# Designing a nanobody against a helix-turn-helix regulator

The target is a helix-turn-helix transcriptional regulator from Zoogloea, possibly one domain of it.

Target sequence: MWEDRIVCRLRNSSYRRRNGLDAAAAFGKVLRRLRRQRGLTQEQLGLESDLRRTYVSVLELGRQQPSLTTILKLAAALGEPPGALVDLAADELRRGHHKPRQS

Starting nanobody, numbered sequentially along the chain: EVQLAESGGGLVEPGGSLRLSCAASGRIGSSSRLGWGRQAPGKQRELVATIRSDGITRYVDSVKGRFTISRDNAKNTVYLQMNSLKPEDTAVYYCNAKDLSLASLRYTSWGQGTQVTVSS

The predicted pose of the binder on its target:
């Protein structure tokens, strides 16, 4: 564990820039889609979930990964089981890896 | 379980004021958030104001500066003072209680609603 952190700091700063979507970006896309499907603004979702609108924006942009607590709050506000949000994010990641190549 | 009963709705002219009250029966815990939502004809219900047990209030932009939410914990009552009412404020107004504890986040309670009509 600690050895992996040391190695990451010393030799591979680009390791964090993997091909395709990362988990934060995938979750952000799912969150925006579900919010829009329910007709909510970011402010309304923030009120429903007891989160700040700016934090909802940061999550939707994929700039920060949500904590488990945040996932629970968002799922409740959206009327979704928490597992569904995680499953959809995983599906979003798989879709990014299976995109058709242009030829 | 929390039961919520709203009162104070009615017919008022544009620019007028109303004060809504919501009596809660049952236990309102220290982690509870109280609030008011509204549902206009043909629209989904939306929260418009919330108040936490620590007194922090939040409002949607469309009512900010015109509506004031307050709570009286001794009476288990939440109020919504509505000033400068507009025709677009016409809706059924519902009292809301939500337990902010993580084990209960999916449990929320709504009252039966009280009609507010703003017209001349």
């Amino acid at each position: 564990m600690w050895e992996d952190r040391i190695v990451c700091r010393l030799r591979n700063s680009s390791y964090r820039r993997r091909n395709g979507l990362d988990a934060a970006a995938a979750f952000g896309k799912v969150l925006r889609r579900l919010r829009r499907q329910r007709g909510l603004t970011q402010e309304q979702l923030g009120l429903e979930s007891d989160l700040r609108r700016t934090y909802v924006s940061v999550l939707e942009l994929g700039r920060q990964q949500p904590s488990l607590t945040t996932i629970l709050k968002l799922a409740a506000a959206l009327g979704e089981p928490p597992g569904a949000l995680v499953d959809l994010a995983a599906d979003e990641l798989r879709r990014g890896h299976h995109k058709p190549r242009q030829s | 379980e929390v039961q919520l009963a709203e009162s104070g709705g009615g017919l008022v002219e544009p620019g007028g004021s109303l004060r809504l009250s919501c009596a809660a029966s049952g236990r309102i815990g220290s982690s509870s958030r109280l609030g008011w939502g509204r549902q206009a004809p043909g629209k989904q219900r939306e929260l418009v104001a919330t108040i936490r047990s620590d007194g922090i209030t939040r409002y949607v932009d469309s009512v900010k500066g015109r509506f004031t939410i307050s709570r009286d914990n001794a009476k288990n009552t939440v109020y919504l003072q509505m000033n400068s009412l507009k025709p677009e404020d016409t809706a059924v107004y519902y009292c809301n209680a939500k337990d902010l504890s993580l084990a209960s986040l999916r449990y929320t309670s709504w009252g039966q609603g009280t009609q507010v009509t703003v017209s001349s």

All structures and binding effects described here come from computation rather than measurement.

## CDR loops and their target contacts

The first mutant changes binder R to K at position 52 in CDR2 and L to I at position 105 in CDR3. R52 forms a salt bridge with target D50, and L105 rests against target L72 and K73. Binding is expected to increase relative to the starting design. K52 keeps the salt bridge, while I105 shifts to target K73 and A76. Charge and hydrophobicity are preserved, so the gain may reflect fit, though neither mutation can be credited alone. This mutant becomes the reference, the design on which further mutations are made.

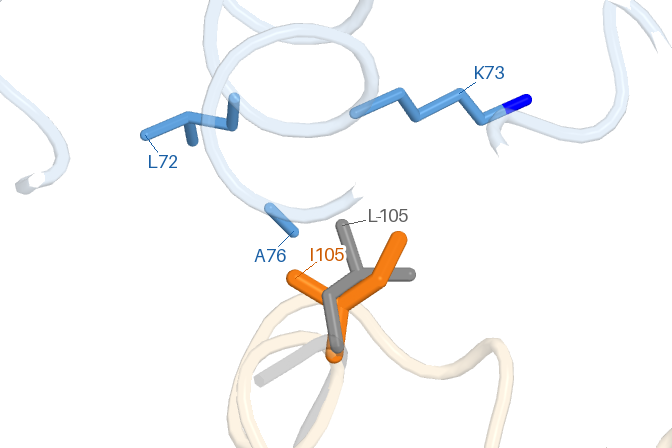
L to I at position 105, with the old side chain gray, the new one orange and target L72, K73 and A76 blue. Only one of the repeated predictions is pictured each time, with dashes for its possible hydrogen bonds; the text follows the consensus of the predictions, so the two can differ.

Next comes S to I at position 32, a CDR1 residue with no lasting target contact. With this mutation, the binder is predicted to bind more tightly. I32 makes no lasting contact either, and binder R33 loses a hydrogen bond to the target E48 backbone, so the contacts do not explain the gain. I32 joins the reference.

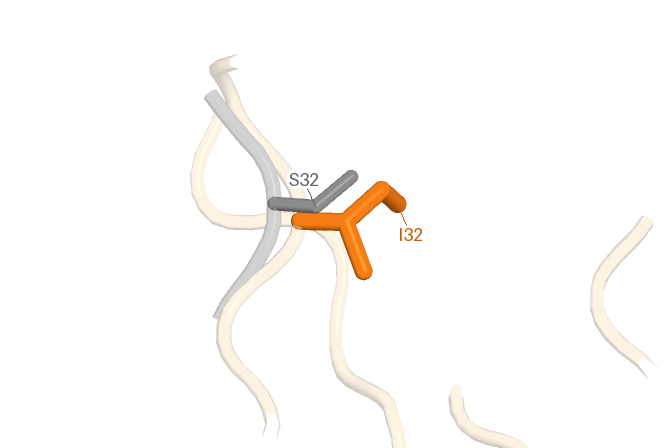
S to I at position 32, with no target residue near enough to show.

In CDR2, Y to E at position 59 replaces a ring that only grazes target E43 and L47. The model suggests that this boosts binding. E59 merely brushes target E43, but binder T50 now packs against target L47, so the benefit may be indirect. E59 is carried forward.

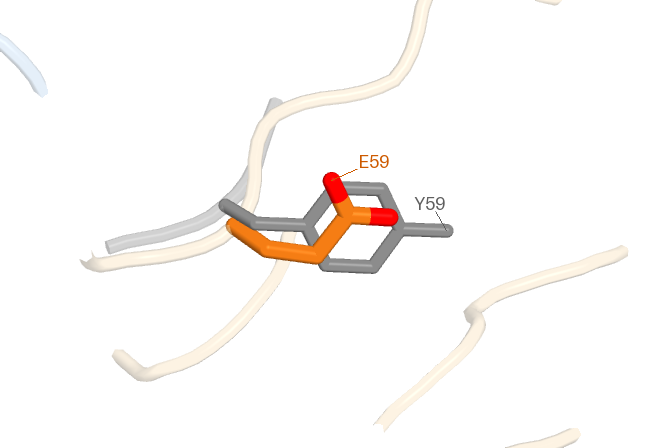
Y to E at position 59, with no target residue within drawing range.

T to N at position 108 alters a CDR3 residue that has no stable contact with the target. The prediction is little change in binding. N108 just reaches target E48, probably too lightly to matter, and the reference keeps T108.

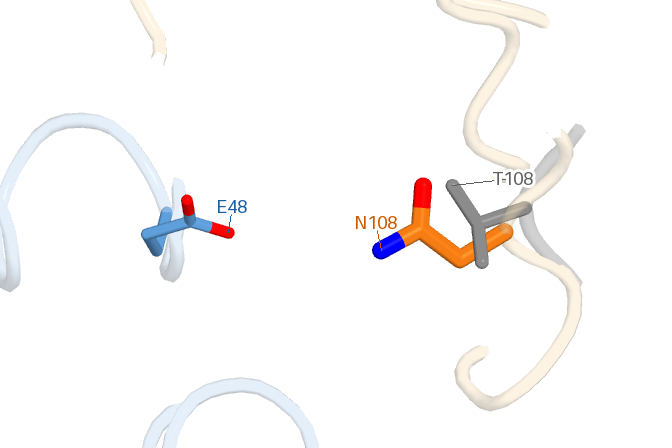
T to N at position 108, beside target E48.

## Contacts around target L47 and L72

One mutant pairs R to Q at position 33 in CDR1 with L to G at position 102 in CDR3. R33 hydrogen-bonds to the backbone of target L47, and L102 packs against T69 and L72 on another target helix. Binding is expected to fall far below that of the reference. Q33 only skims target D50, G102 has no lasting contact, and binder I105 leaves target A76. New hydrogen bonds from binder R58 and K98 to the target backbone apparently cannot compensate, and the mutant is set aside.

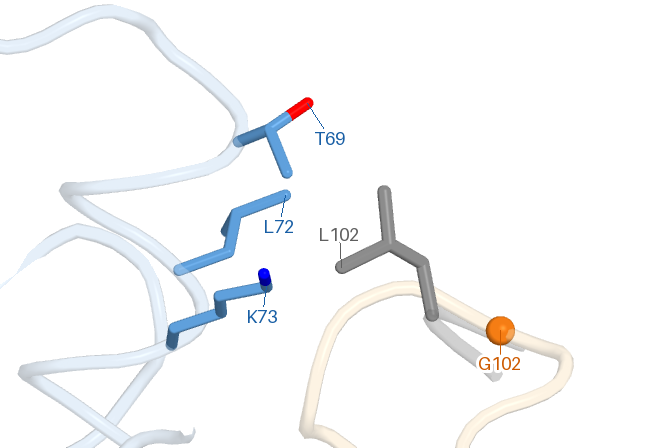
L to G at position 102, with target T69, L72 and K73.

R to T at position 33 removes the same arginine on its own. With T33, the binder is predicted to bind much less tightly. Threonine makes no steady contact, and binder T50, D61 and I105 all lose packing, although binder K98 gains a salt bridge to target E48. Arginine's long, hydrogen-bond-donating side chain probably helps seat the whole binder. R33 stays.

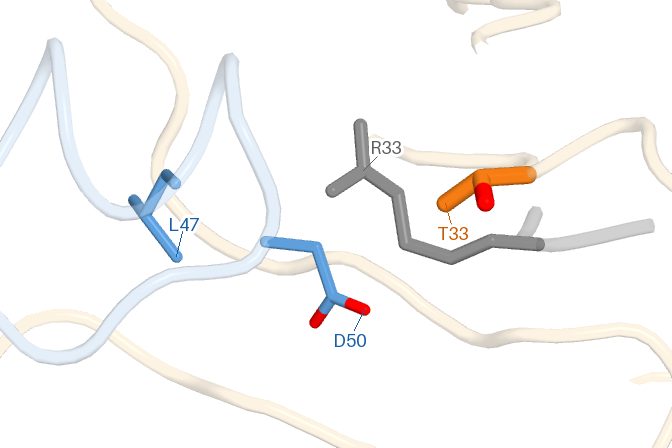
R to T at position 33, with target L47 and D50.

Another mutant combines R to P at position 33 with L to P at position 100, where the CDR3 leucine lies against target D50. The calculation points to severely compromised binding. No reliable bound arrangement emerges, so contacts cannot be assigned. Proline cannot donate arginine's hydrogen bond and may also distort either loop. Neither mutation is kept.

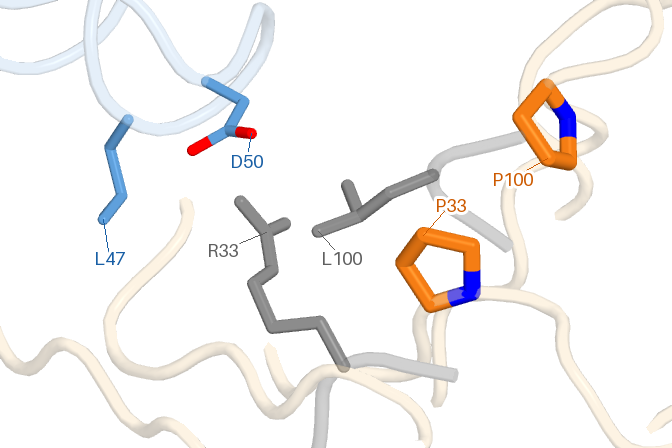
R to P at position 33 and L to P at position 100, with target L47 and D50.

Within CDR3, L to V at position 102 accompanies R to V at position 106. L102 covers target T69 and L72, while R106 lies against target A76 and hydrogen-bonds to the target E80 backbone. The prediction is a large drop in binding. Neither valine holds a contact, and binder I105 loses target A76. The shorter side chains probably fail to reach the surface, and the reference stands.

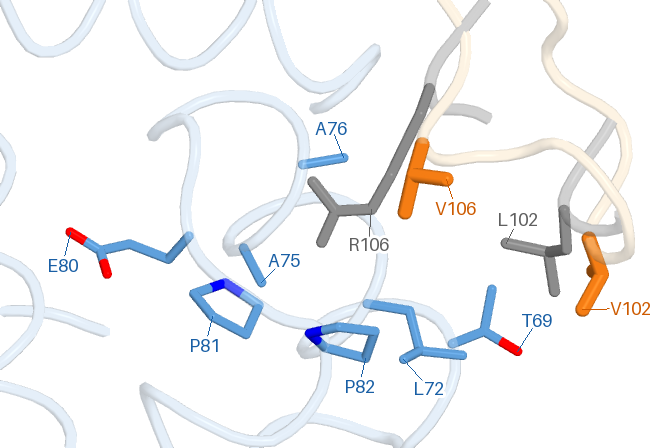
L to V at position 102 and R to V at position 106, near target T69, L72, A76 and E80.

G to S at position 29 adds a small side chain at a CDR1 site with no regular target contact. Binding is expected to stay about level with the reference. Serine also stays clear of the target, which may explain the tolerance. G29 is retained.

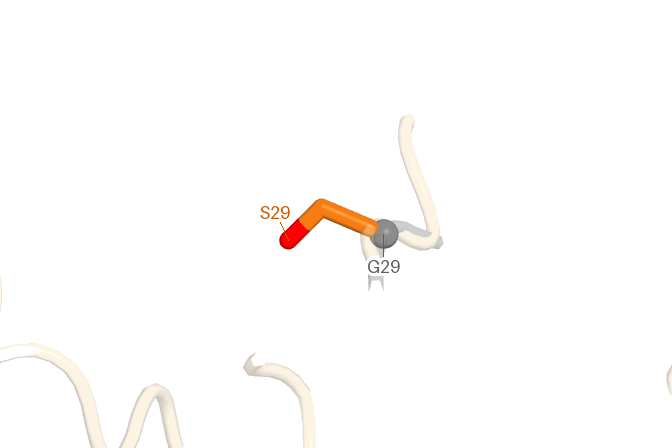
G to S at position 29, with no target residue close enough to appear.

## CDR2 and CDR3 side chains

T to S at position 50 in CDR2 is combined with R to E at position 106. T50 packs against target L47, and R106 bridges target A76 and the E80 backbone. With both mutations, the modelled binder holds the target far less tightly. S50, one methyl group smaller, only grazes target L47, and E106 hardly reaches target A76. Glutamate's carboxylate cannot donate a hydrogen bond and may be repelled by target E80. Either change could contribute, and neither is adopted.

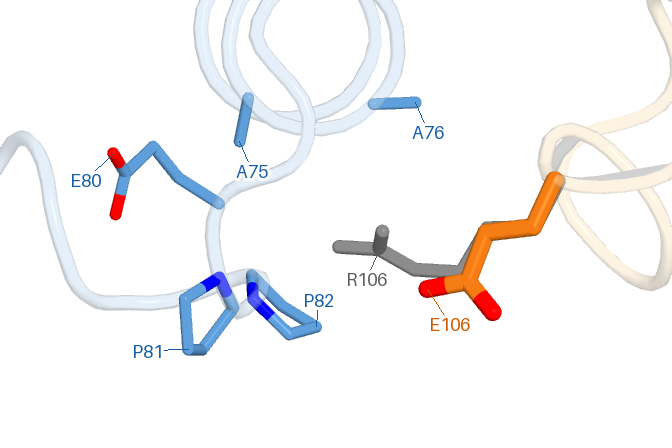
R to E at position 106, with target A76, E80 and P82.

The next mutant carries R to Q at position 58 in CDR2 and I to P at position 105. R58 packs against target L47 and hydrogen-bonds to the target L51 backbone, while I105 sits on target A76. The model indicates that this pair weakens binding. Q58 keeps the packing without the hydrogen bond, P105 loses steady contact, and binder T50 and D61 lose packing too. The cost may be shared between the two sites, and the reference is unchanged.

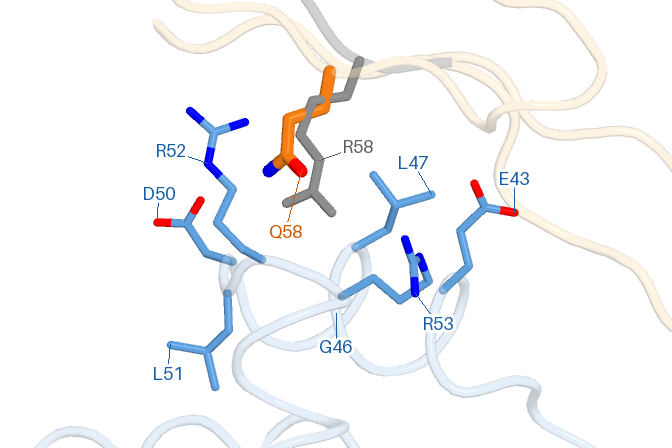
R to Q at position 58, with target L47, D50 and L51.

L to T at position 102 alters only the side chain covering target T69 and L72. The predicted effect is reduced binding. T102 makes just a glancing contact with target L72, suggesting that this patch needs leucine's reach and nonpolar surface. L102 remains.

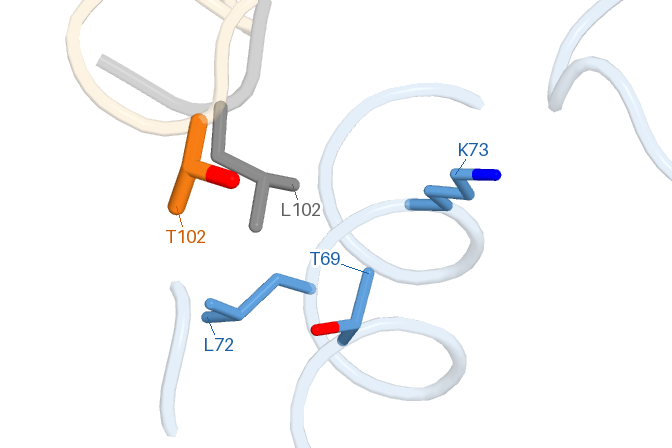
L to T at position 102, with target T69, L72 and K73.

R to Q at position 58 and R to E at position 106 now appear together, replacing the arginines that bond to the backbone of target L51 and E80. Binding is expected to decrease relative to the reference. Q58 still lies against target L47, E106 only brushes target P82, and both hydrogen bonds disappear. Their loss is a plausible cause, along with lost packing by binder T50 and D61. Both arginines stay.

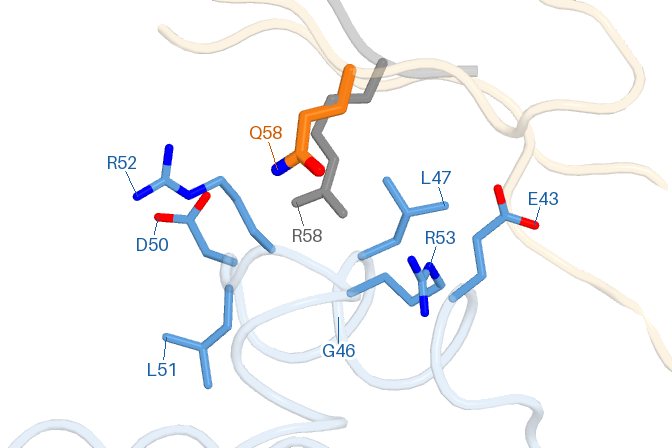
R to Q at position 58, near target E43, L47 and L51.

E to Y at position 59 restores the starting residue at a site that skims target E43. It comes with R to P at position 106, the residue spanning target A76 and E80. With this pair, the binder is predicted to bind less tightly. Y59 still only skims E43, and P106 keeps A76 but loses the E80 hydrogen bond. Several contacts shift elsewhere, including loss of binder T50's packing, which first appeared with E59. Both mutations may matter, and neither is carried forward.

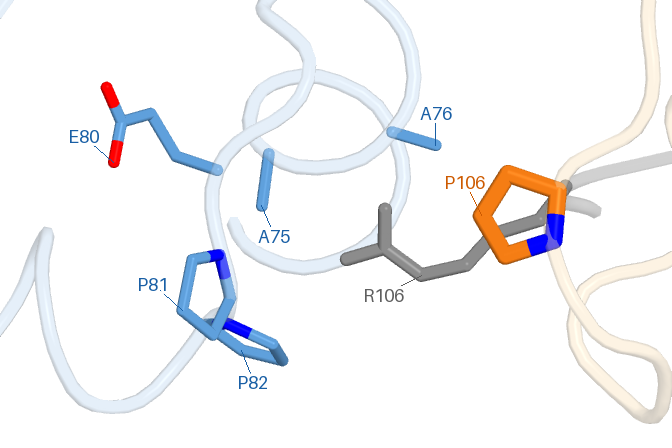
R to P at position 106, with target A76, E80 and P82.

L to Q at position 102 and R to Y at position 106 replace the contacts with target T69 and L72 and with target A76 and E80, respectively. The computed result is greatly compromised binding. Y106 keeps the E80 hydrogen bond and packs against target A75, A76 and P82. Q102 touches only T69, and binder I105 moves from A76 to target L72 and K73. Losing leucine may outweigh the ring's added packing, but the contacts do not clearly explain so large a drop. The mutant is set aside.

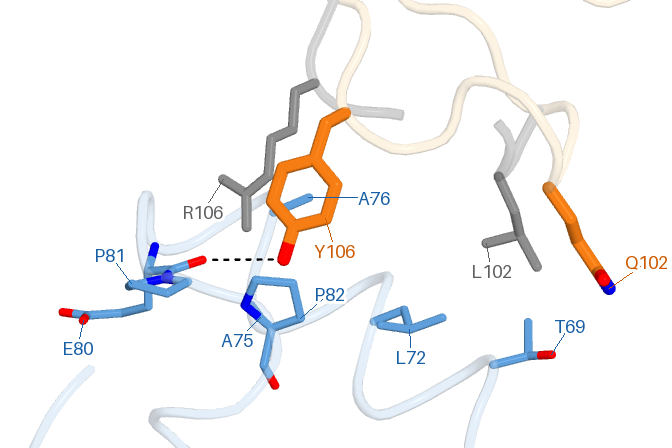
L to Q at position 102 and R to Y at position 106, with target T69, L72, A76, E80 and P82.

R to Y at position 58 exchanges the side chain that touches target L47 and the L51 backbone. The prediction is essentially unchanged binding. Y58 packs against target E43 and L47 and hydrogen-bonds to E43. These contacts may offset the lost L51 bond and some lost packing by binder L47 and T50. The reference keeps R58.

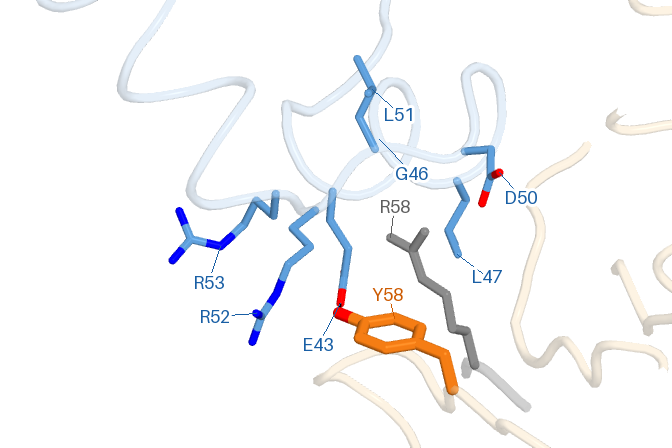
R to Y at position 58, with target E43, L47 and L51.

L to E at position 102 with R to Q at position 106 again alters the residues lying over target T69, L72, A76 and E80. Binding is expected to decrease sharply. E102 packs against and hydrogen-bonds to T69 but leaves L72. Q106 makes only light contacts, and binder I105 trades A76 for L72. A new polar contact seems a poor substitute for the original pair, and the reference is retained.

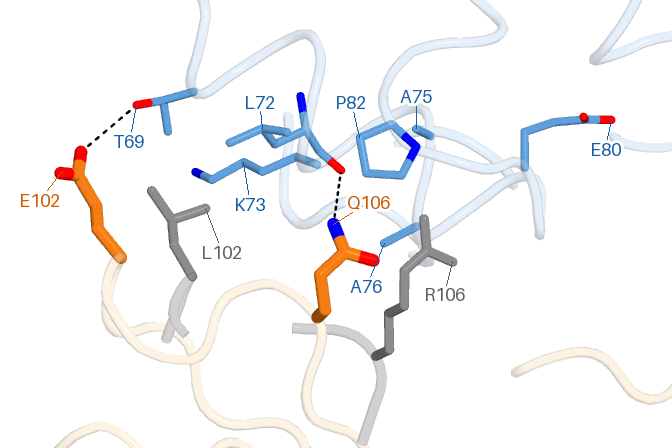
L to E at position 102 and R to Q at position 106, near target T69, L72, A76 and E80.

## What the target asks of a binder

The best design carries I32, K52, E59 and I105. It is predicted to bind far better than the start, with a confidently modelled interface.

Final sequence: EVQLAESGGGLVEPGGSLRLSCAASGRIGSSIRLGWGRQAPGKQRELVATIKSDGITREVDSVKGRFTISRDNAKNTVYLQMNSLKPEDTAVYYCNAKDLSLASIRYTSWGQGTQVTVSS

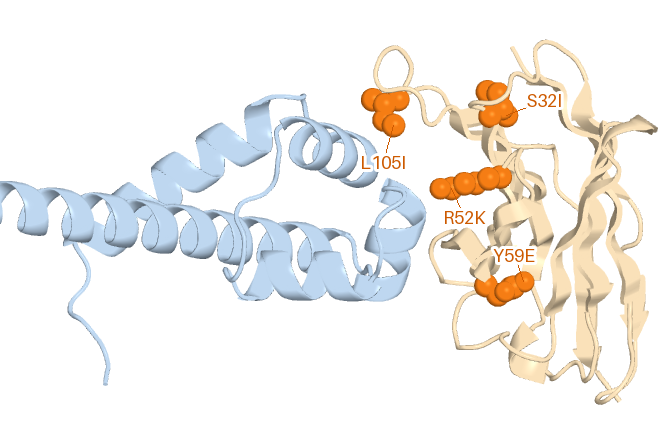
The final complex, with the target pale blue, the binder pale orange and side chains that differ from the start as orange spheres.

Around target L47, the predictions favor arginine at binder position 33 to hydrogen-bond to the backbone, with packing from binder L47, T50 and a large side chain, R or Y, at 58. Binder K52 supplies a positive charge for target D50, against which binder L100 also packs. In the framework, binder Q44 bonds to the backbone of target R38 and G39, while binder V60 and D61 rest against target E43.

On the helix bearing target T69, L72 and A76, the predictions favor nonpolar side chains, leucine at binder position 102 and isoleucine at 105. Binder R106 extends this patch to the target E80 backbone, although it is never mutated alone. Away from direct packing, I32 and E59 are favored, while positions 29 and 108 tolerate the substitutions tried.

The predictions argue against replacing R33 and against short or polar residues at 102. Every mutant with a proline at a contact site or an altered R106 is also predicted to bind less well, though each carries a second mutation.